User: A 74-residue minibinder covers a mostly greasy surface on a phage tail protein, built from helices beside the edge of a strand. Here are the two chains.

Target, the phage tail protein: MAGFELKLQTAGWGEVDQVIGQASKKLDLAAARALRRTAQWLRTHSSREISQELRITQSPIRHRYNIFSKATAGEVKLWVGLQPIAVHYLGTPKQTTDGVSVGHRSYDGAFISPMKSSQRLVFRRKGRERLPIELVREDWEGPAMDVLERWEKRAHIYFVDQFEREARHVFAT

Starting minibinder: QDYYSSIGSLLDGDPNSEAAKAFLEKLVDFLAEELEKKVSSVSKEEIKAKAKEEAEKYVKRIIEALKEFRKEFQ

Co-folded model of the target and the binder:
Amino acid sequence: MAGFELKLQTAGWGEVDQVIGQASKKLDLAAARALRRTAQWLRTHSSREISQELRITQSPIRHRYNIFSKATAGEVKLWVGLQPIAVHYLGTPKQTTDGVSVGHRSYDGAFISPMKSSQRLVFRRKGRERLPIELVREDWEGPAMDVLERWEKRAHIYFVDQFEREARHVFAT
Amino acid sequence: QDYYSSIGSLLDGDPNSEAAKAFLEKLVDFLAEELEKKVSSVSKEEIKAKAKEEAEKYVKRIIEALKEFRKEFQ
């Protein structure tokens, strides 16, 4: 009885250990795929919402996004550069009496480059002197951070869903 | 100022967070299902307990790896 029962119990736990031992690489693969999908999801939704809220086309926003990944689980990073955006990327600058307009935005005291060029840069004097001048930029960090943080708080729900889908795929092979 | 998100922050770096508990729950169910497909000599209760034990080990390993990743970027 004792030797018989011990042998059966040992055989059952051996199979459990084998399944668990093979699972780690498959789970790492599923997690890495799910993490990358989650980073792409965060980029898609946050960039779209920022574009809509700020009335800025997606192109200058999307250029600020970078996704970095390594093959090991847990090494996916989304980086978004939040430096102000030079306003000549936001539309075609038009000189006005009081400054420069770009799309629906107005920049008092700004001027378009006095030199003829293929690029219509928008400048403002930093002080009351003629120099130095600086490029006029649109600050977007506050609203961009608000959108990014809102979507990031929801990202774990998406990750868990994608992890389950990827794990079922990987384990079915 | 730049925005960084380590997707590993999805688990809040805390195994007791809501995110970590949600992930753990799914992983336990998944591992138990896989074990039940291949093992019939061990009760479902024992399979579930083993699945929970291994899922907890895995989540802890992931969280620790994410902490090391964050340190490289601070």
């Amino acid at each position: 009885m004792a030797g018989f029962e011990l042998k059966l119990q040992t055989a059952g736990w051996g199979e459990v250990d084998q399944v668990i031992g093979q699972a780690s690489k498959k789970l790492d693969l599923a997690a890495a795929r799910a993490l990358r999908r989650t980073a792409q999801w965060l980029r898609t939704h946050s960039s779209r919402e920022i574009s809509q809220e700020l009335r800025i086309t997606q192109s200058p926003i999307r250029h600020r996004y970078n996704i970095f990944s390594k093959a090991t689980a847990g090494e996916v990073k989304l980086w978004v550069g939040l430096q102000p955006i030079a306003v000549h990327y936001l539309g075609t600058p038009k000189q006005t009496t009081d400054g420069v307009s770009v799309g629906h935005r107005s920049y008092d005291g700004a001027f378009i480059s006095p030199m003829k060029s293929s690029q219509r840069l928008v400048f403002r004097r930093k002080g009351r002197e003629r120099l130095p001048i600086e490029l006029v930029r649109e600050d977007w960090e506050g609203p961009a951070m608000d959108v990014l943080e809102r979507w990031e708080k929801r990202a774990h729900i998406y990750f868990v869903d994608q992890f389950e889908r990827e794990a079922r795929h990987v384990f079915a092979t | 100022q730049d925005y960084y998100s380590s997707i590993g922050s999805l688990l809040d770096g805390d195994p007791n967070s809501e995110a970590a508990k949600a992930f753990l729950e799914k992983l336990v169910d998944f591992l138990a299902e896989e074990l039940e497909k291949k093992v019939s000599s061990v009760s479902k209760e024992e399979i579930k307990a083993k699945a929970k034990e291994e899922a907890e080990k895995y989540v802890k390993r992931i969280i620790e790896a994410l902490k090391e990743f964050r340190k490289e970027f601070q």

What does that surface offer a binder?

Advisor: One target helix presents Val16, Val19, Ile20 and Leu27, with Asp17 and Asp28 among them. A later helical stretch adds Phe159, Phe163 and Phe171, with Glu164 and Arg168 close by. Beside them, the target strand from Glu75 to Val80 has an open edge, where the binder's first strand can pair. The binder's second and third helices cover much of the rest. Both the structures and the verdicts on binding are computed, the verdicts from how the predicted interfaces score; nothing here is measured. Each design is compared with the parent sequence, meaning the best one so far.

User: Take a design with two mutations near the binder's start: leucine in place of Ser5 and proline in place of Ile7. Ser5, on the first strand, pairs through its backbone with the target's Leu78 and hydrogen-bonds to Glu152. Ile7, at the start of the first helix, lies against the target's Leu35, Thr38, Ala39 and Val76, and its backbone pairs with Val76. Is the pair predicted to help, hurt or be neutral?

Advisor: It helps, by prediction, and both mutations carry forward into the parent sequence. Leu5 now covers the target's Ala39 and takes over the backbone pairing with Val76, while Pro7 sits against Leu35 and Phe159. Leucine probably suits this greasy spot better than serine, but the two changes come together, so neither can be credited alone.

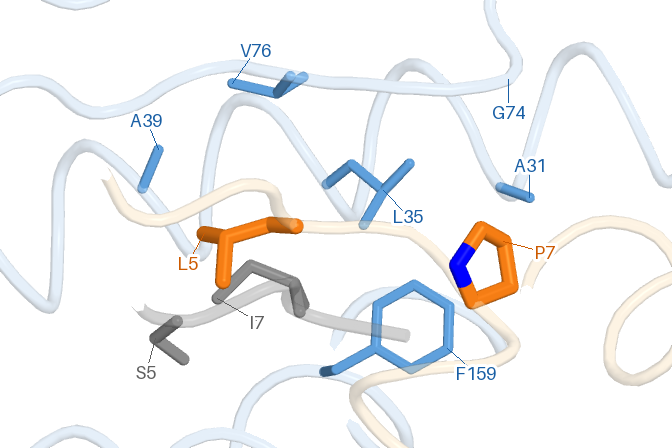
Leucine in place of Ser5 and proline in place of Ile7, old side chains gray and new ones orange, near the target's Leu35, Ala39, Val76 and Phe159 in blue. The close-ups each come from a single predicted structure, whose polar contacts are dashed; the description keeps to bonds found in a majority of the models.

User: Next, aspartate in place of Glu54. Glu54 is on the third helix, against the target's Ile20. What is your verdict: tighter, looser or the same binding?

Advisor: Looser, according to the model, so the parent sequence keeps Glu54. Asp54 still reaches Ile20. Its side chain is shorter and may cover less, but the local contacts hardly explain the result. Away from the mutation, the binder's Gln1 also loses its backbone pairing with the target's Val80.

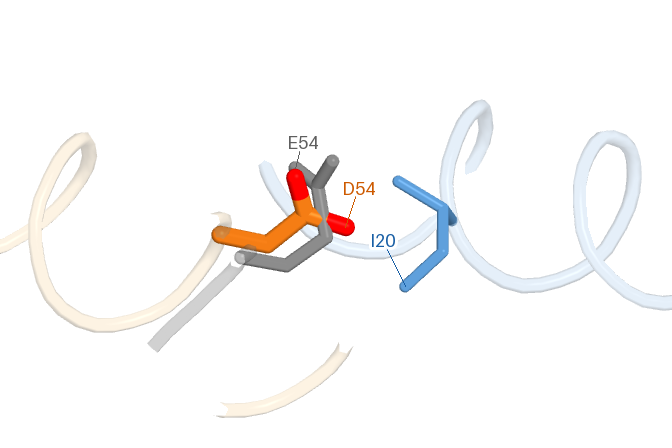
Aspartate in place of Glu54, beside the target's Ile20.

User: Here is a statement about a double mutation, aspartate in place of Glu33 and lysine in place of Glu46: it would impair recognition of the target. Glu33, on the second helix, forms a salt bridge with the target's Arg168, and Glu46, on the third, lies against Trp13. True?

Advisor: Not true; predicted recognition stays about steady, and the parent sequence is unchanged. Asp33 has no lasting contact with the target, and Lys46 only grazes Gln9 and Trp13. The lost contacts may contribute little, though two mutations made together could also offset each other.

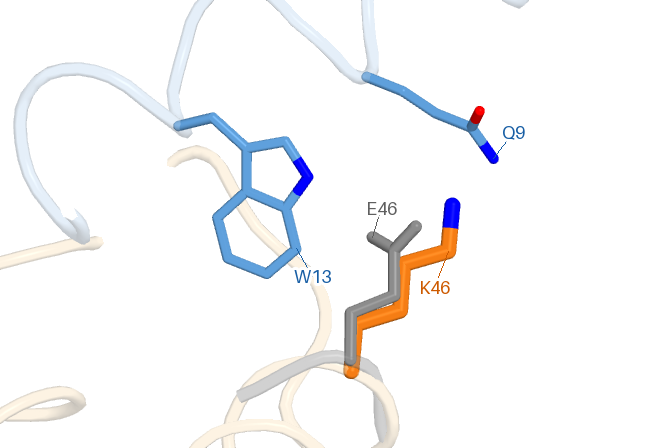
Lysine in place of Glu46, near the target's Gln9 and Trp13.

User: What would you expect tyrosine in place of Val39 to do to the strength of binding, if anything? Val39 is in the loop after the second helix, against the target's Glu15 and Val16.

Advisor: Probably nothing much, on the predictions, so Val39 stays. Tyr39 reaches further, covering the target's Gly12, Trp13, Gly14, Val16 and Val19, and its side chain hydrogen-bonds to the backbone of Gly14 and Val16. Meanwhile the binder's Leu35 loses its contact with Val16 and Val19, which may cancel the gain.

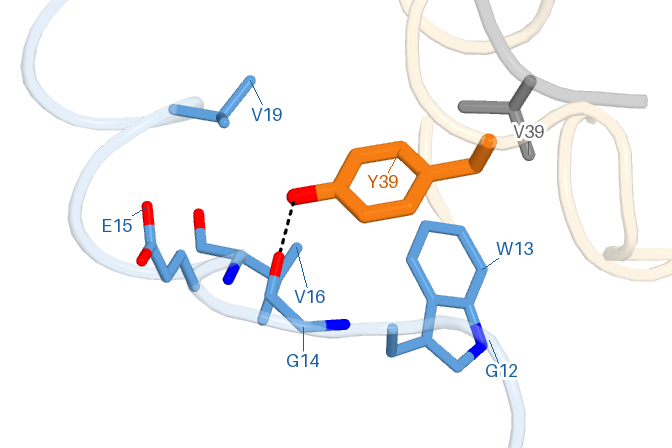
Tyrosine in place of Val39, near the target's Trp13, Gly14, Glu15, Val16 and Val19.

User: Now aspartate in place of Ser41, in the same loop. Ser41 makes only slight contact with the target's Gly12. Would you label this variant a gain, a loss or neutral for binding?

Advisor: Neutral, as predicted, and the parent sequence keeps Ser41. Asp41 is just as loosely placed, brushing the target's Leu8. With so little contact before or after, the added charge probably has little to act on.

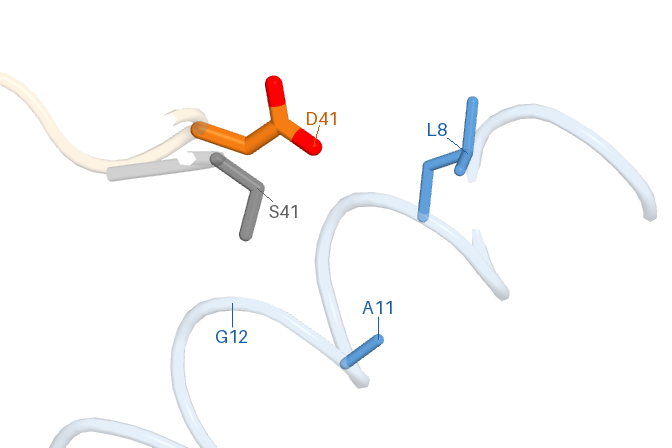
Aspartate in place of Ser41, near the target's Leu8, Ala11 and Gly12.

User: Consider asparagine in place of Leu35. This leucine is on the binder's second helix and lies against the target's Val16, Val19 and Ile20. Is that predicted to help, hurt or be neutral?

Advisor: It hurts in the prediction, so Leu35 is kept. Asn35 holds on to Ile20 but loses both valines. A polar side chain is likely a poor match for this greasy patch.

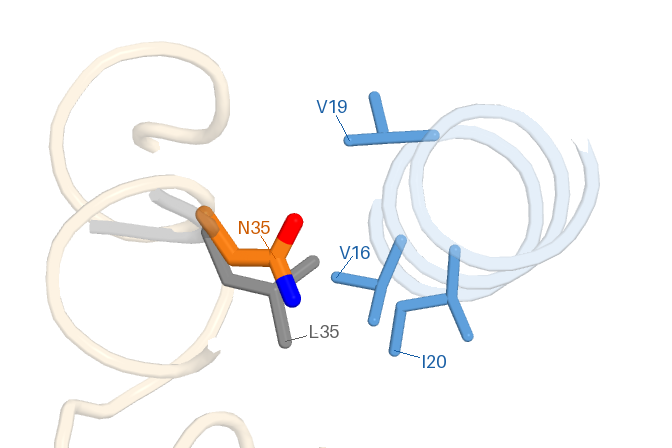
Asparagine in place of Leu35, near the target's Val16, Val19 and Ile20.

User: What about tyrosine in place of Phe69, on the third helix? The phenylalanine rests against the target's Glu75. Tighter, looser or the same?

Advisor: About the same, by prediction, and Phe69 remains in the parent sequence. Tyr69 still covers Glu75, adds a hydrogen bond to it and also touches the target's Lys70. Both residues offer an aromatic ring, which may be what counts here; the extra hydrogen bond brings no clear predicted gain.

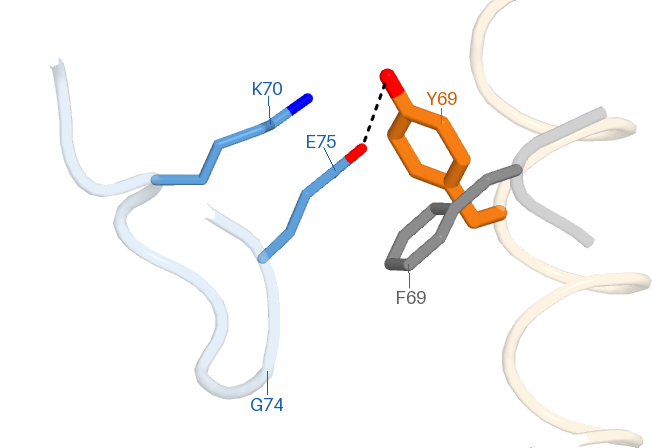
Tyrosine in place of Phe69, near the target's Lys70 and Glu75.

User: Another statement: threonine in place of Leu31, together with aspartate in place of Tyr58, would impair recognition of the target. Leu31, on the second helix, is only lightly in touch with the target's Ala23 and Phe171. Tyr58, on the third, covers Leu27, and its side chain hydrogen-bonds to that residue's backbone and to Asp28. True?

Advisor: True; recognition is predicted to be badly impaired, and neither mutation is kept. The model no longer places either residue reliably against the target, so there are no new contacts to interpret. Asp58 would bring a negative charge towards the target's negative Asp28, a plausible cause, but this design cannot separate it from the change at position 31.

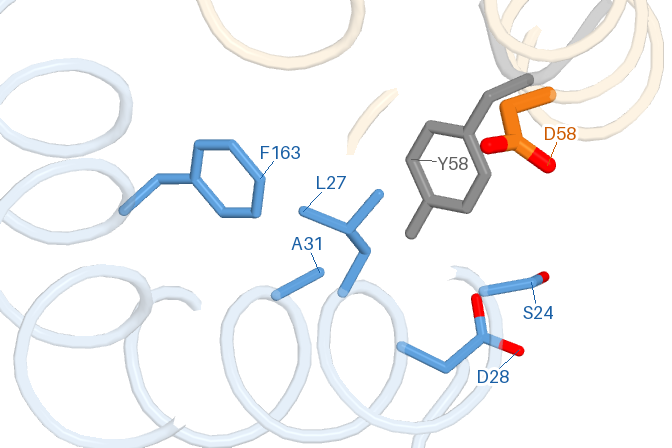
Aspartate in place of Tyr58, near the target's Leu27 and Asp28.

User: What would lysine in place of Tyr3 do to the strength of binding, if anything? Tyr3 is on the first strand, where its backbone pairs with the target's Leu78 and its side chain covers Leu78, Leu148 and Glu152.

Advisor: Probably nothing much, on the predictions; the parent sequence keeps Tyr3. Lys3 preserves the backbone pairing and the contact with Leu78, gives up Leu148, and forms a salt bridge with the target's Glu152. That attraction between opposite charges may make up for the lost ring.

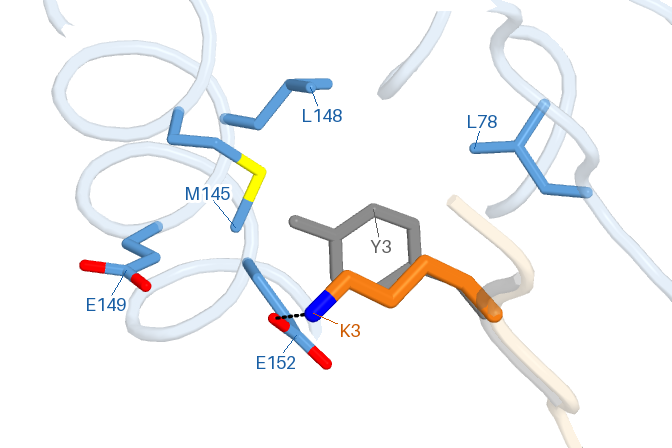
Lysine in place of Tyr3, near the target's Leu78, Leu148 and Glu152.

User: One residue earlier, serine replaces Asp2. The aspartate has a salt bridge with the target's Lys77 and a hydrogen bond to Trp79. Gain, loss or neutral?

Advisor: Neutral, by prediction, so Asp2 stays. Ser2 makes only faint contact with Lys77, Leu78 and Trp79. The salt bridge apparently adds little to predicted binding at this end of the binder.

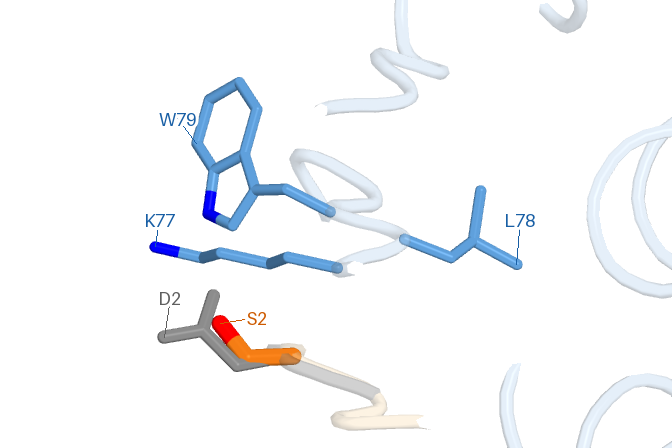
Serine in place of Asp2, near the target's Lys77, Leu78 and Trp79.

User: Back on the second helix, leucine replaces Lys26. The lysine lies along the target's Val160 and forms a salt bridge with Glu164. Is this predicted to help, hurt or be neutral?

Advisor: It helps, by prediction, and Leu26 joins Leu5 and Pro7 in the parent sequence. Leu26 covers the target's Phe163 and Glu164. The salt bridge is gone, but a greasy side chain probably fits better beside Phe163. Nearby, the binder's Phe23 also gains contact with Phe159.

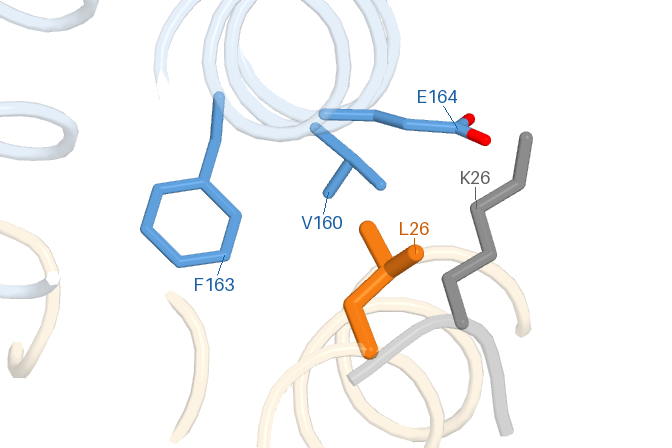
Leucine in place of Lys26, near the target's Val160, Phe163 and Glu164.

User: Further along that helix, glutamine replaces Phe30, which covers the target's Ala167, Arg168 and Phe171. Tighter, looser or the same?

Advisor: Looser, in the prediction, so Phe30 remains. Gln30 touches only Phe171. Losing a large aromatic ring for a polar side chain likely leaves this surface less well covered.

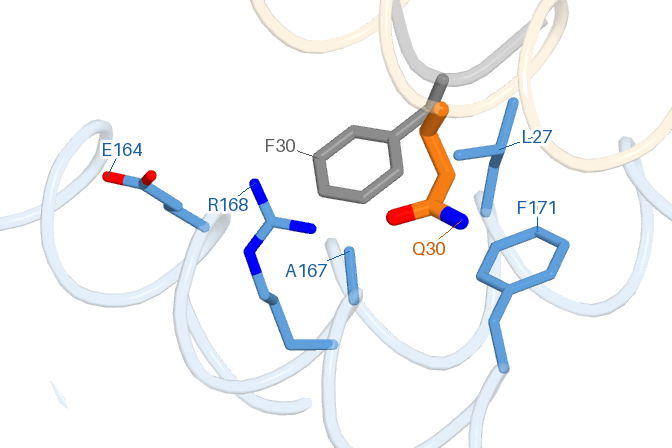
Glutamine in place of Phe30, near the target's Ala167, Arg168 and Phe171.

User: A statement on position 3 again: histidine in place of Tyr3 would impair recognition of the target. In the current parent sequence Tyr3 still pairs with the target's Leu78 and covers Leu148 and Glu152. True?

Advisor: True, recognition is predicted to be impaired, and Tyr3 stays. His3 moves to the target's Met145 and loses the pairing with Leu78. The lost pairing may matter most, since Lys3 kept it and came out level with its own parent sequence.

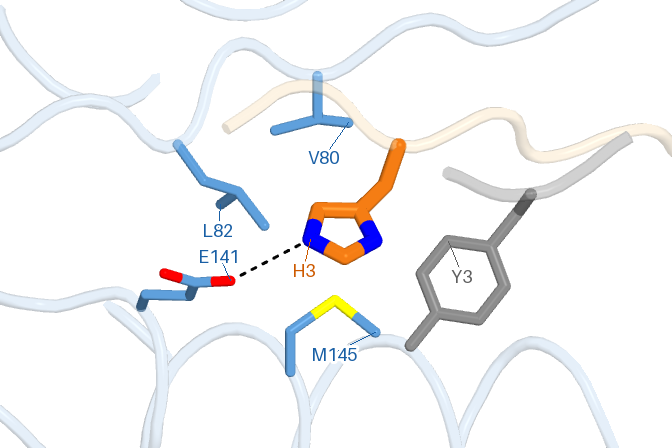
Histidine in place of Tyr3, near the target's Val80, Leu82 and Met145.

User: What would phenylalanine in place of Leu31 do to binding strength, if anything? Leu31 now lies against the target's Ile20 and Leu27.

Advisor: Probably nothing much, as modelled, and Leu31 is retained. Phe31 keeps both contacts and adds the target's Ala23. Both side chains are greasy, which probably explains why either is accepted.

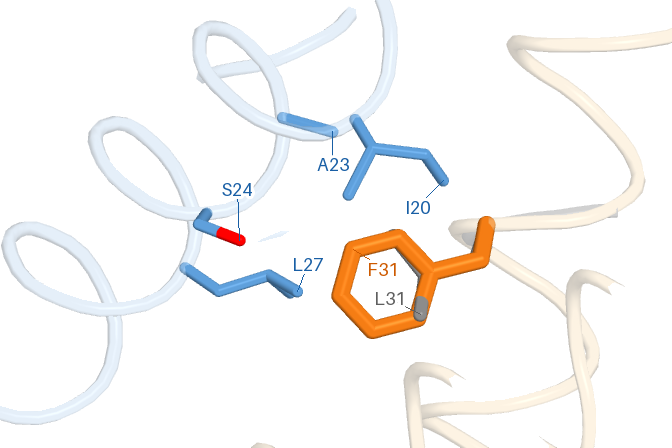
Phenylalanine in place of Leu31, near the target's Ile20, Ala23 and Leu27.

User: Now glutamate in place of Leu35, the residue that covers the target's Val16, Val19 and Ile20. Gain, loss or neutral?

Advisor: Loss, and a large one by prediction; Leu35 stays. Glu35 still touches Val19 and Ile20 but not Val16. A negative charge is likely even less welcome among these greasy side chains than asparagine's neutral polar group.

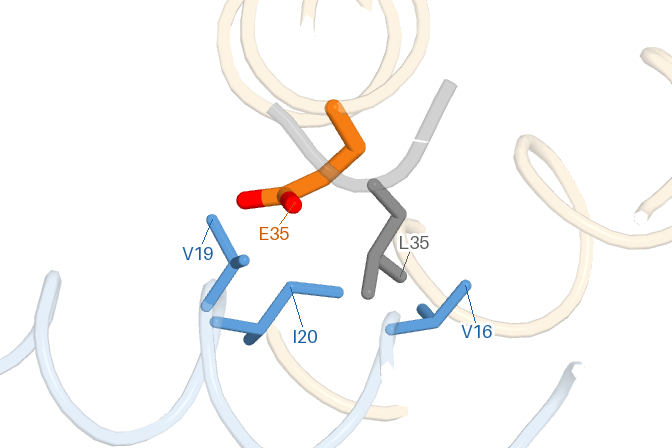
Glutamate in place of Leu35, near the target's Val16, Val19 and Ile20.

User: Consider histidine in place of Tyr4 with tyrosine in place of Leu10. Tyr4, on the first strand, covers the target's Lys77; Leu10, on the first helix, covers His156 and Phe159. Is the pair predicted to help, hurt or be neutral?

Advisor: It hurts, by prediction, and neither mutation is kept. His4 is only loosely near Val76 and Lys77, while Tyr10 holds the same two residues as Leu10 did. The weaker contact at position 4 may be involved, but the two mutations are not tested apart.

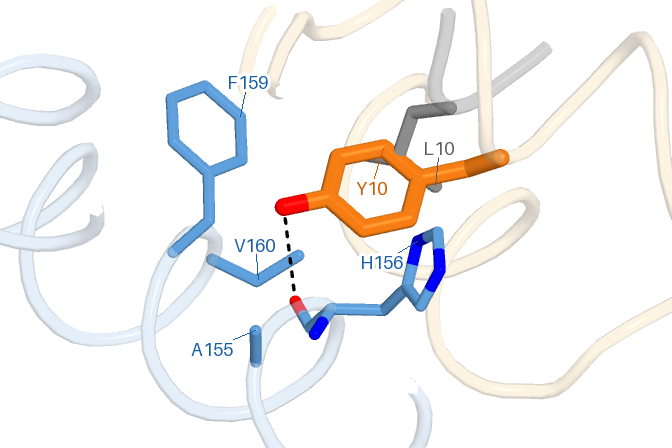
Tyrosine in place of Leu10, near the target's His156 and Phe159.

User: Which design stands best overall?

Advisor: The one carrying Leu5, Pro7 and Leu26, which is predicted to bind far better than the starting minibinder. Whether it binds in reality is unknown.

Best design: QDYYLSPGSLLDGDPNSEAAKAFLELLVDFLAEELEKKVSSVSKEEIKAKAKEEAEKYVKRIIEALKEFRKEFQ

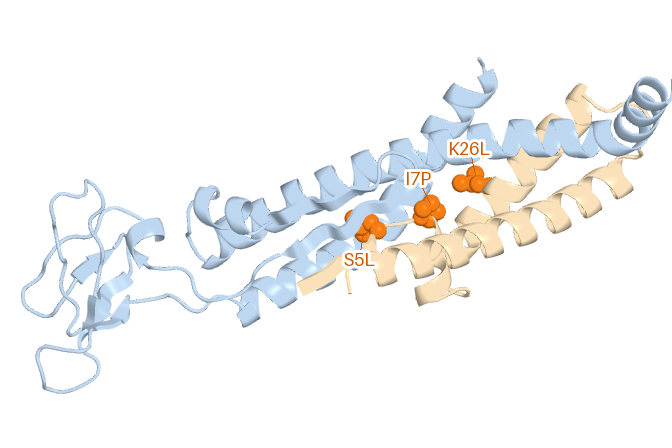
The whole complex, target pale blue and binder pale orange, with the side chains that differ from the start shown as orange spheres.

User: So what does this target want from a binder?

Advisor: The predictions favor greasy side chains along the binder's second helix. Leu35 is the clearest case: it faces the target's Val16, Val19 and Ile20, and both polar asparagine and charged glutamate are predicted to weaken binding there. Phe30 should stay large and aromatic against Ala167, Arg168 and Phe171, and leucine is favored over lysine at position 26, beside Phe163. Position 31 accepts leucine or phenylalanine.

On the first strand, the predictions favor keeping the backbone pairing with the target's strand edge. Position 3 takes tyrosine or lysine, but not histidine. Leu5 and Pro7 are favored as a pair, with their separate shares unknown.

On the third helix, Glu54 is preferred to aspartate, for reasons the contacts leave unclear. Tyr58 is worth keeping beside Leu27 and Asp28, though its evidence comes from a double mutation. Position 69 accepts either aromatic ring tried.

Positions 2, 39 and 41 tolerate the single changes tried, so they look like freer places to vary. Above all, avoid putting polar or charged groups against the greasy helix patch, and don't assume that an added hydrogen bond or salt bridge will improve predicted binding.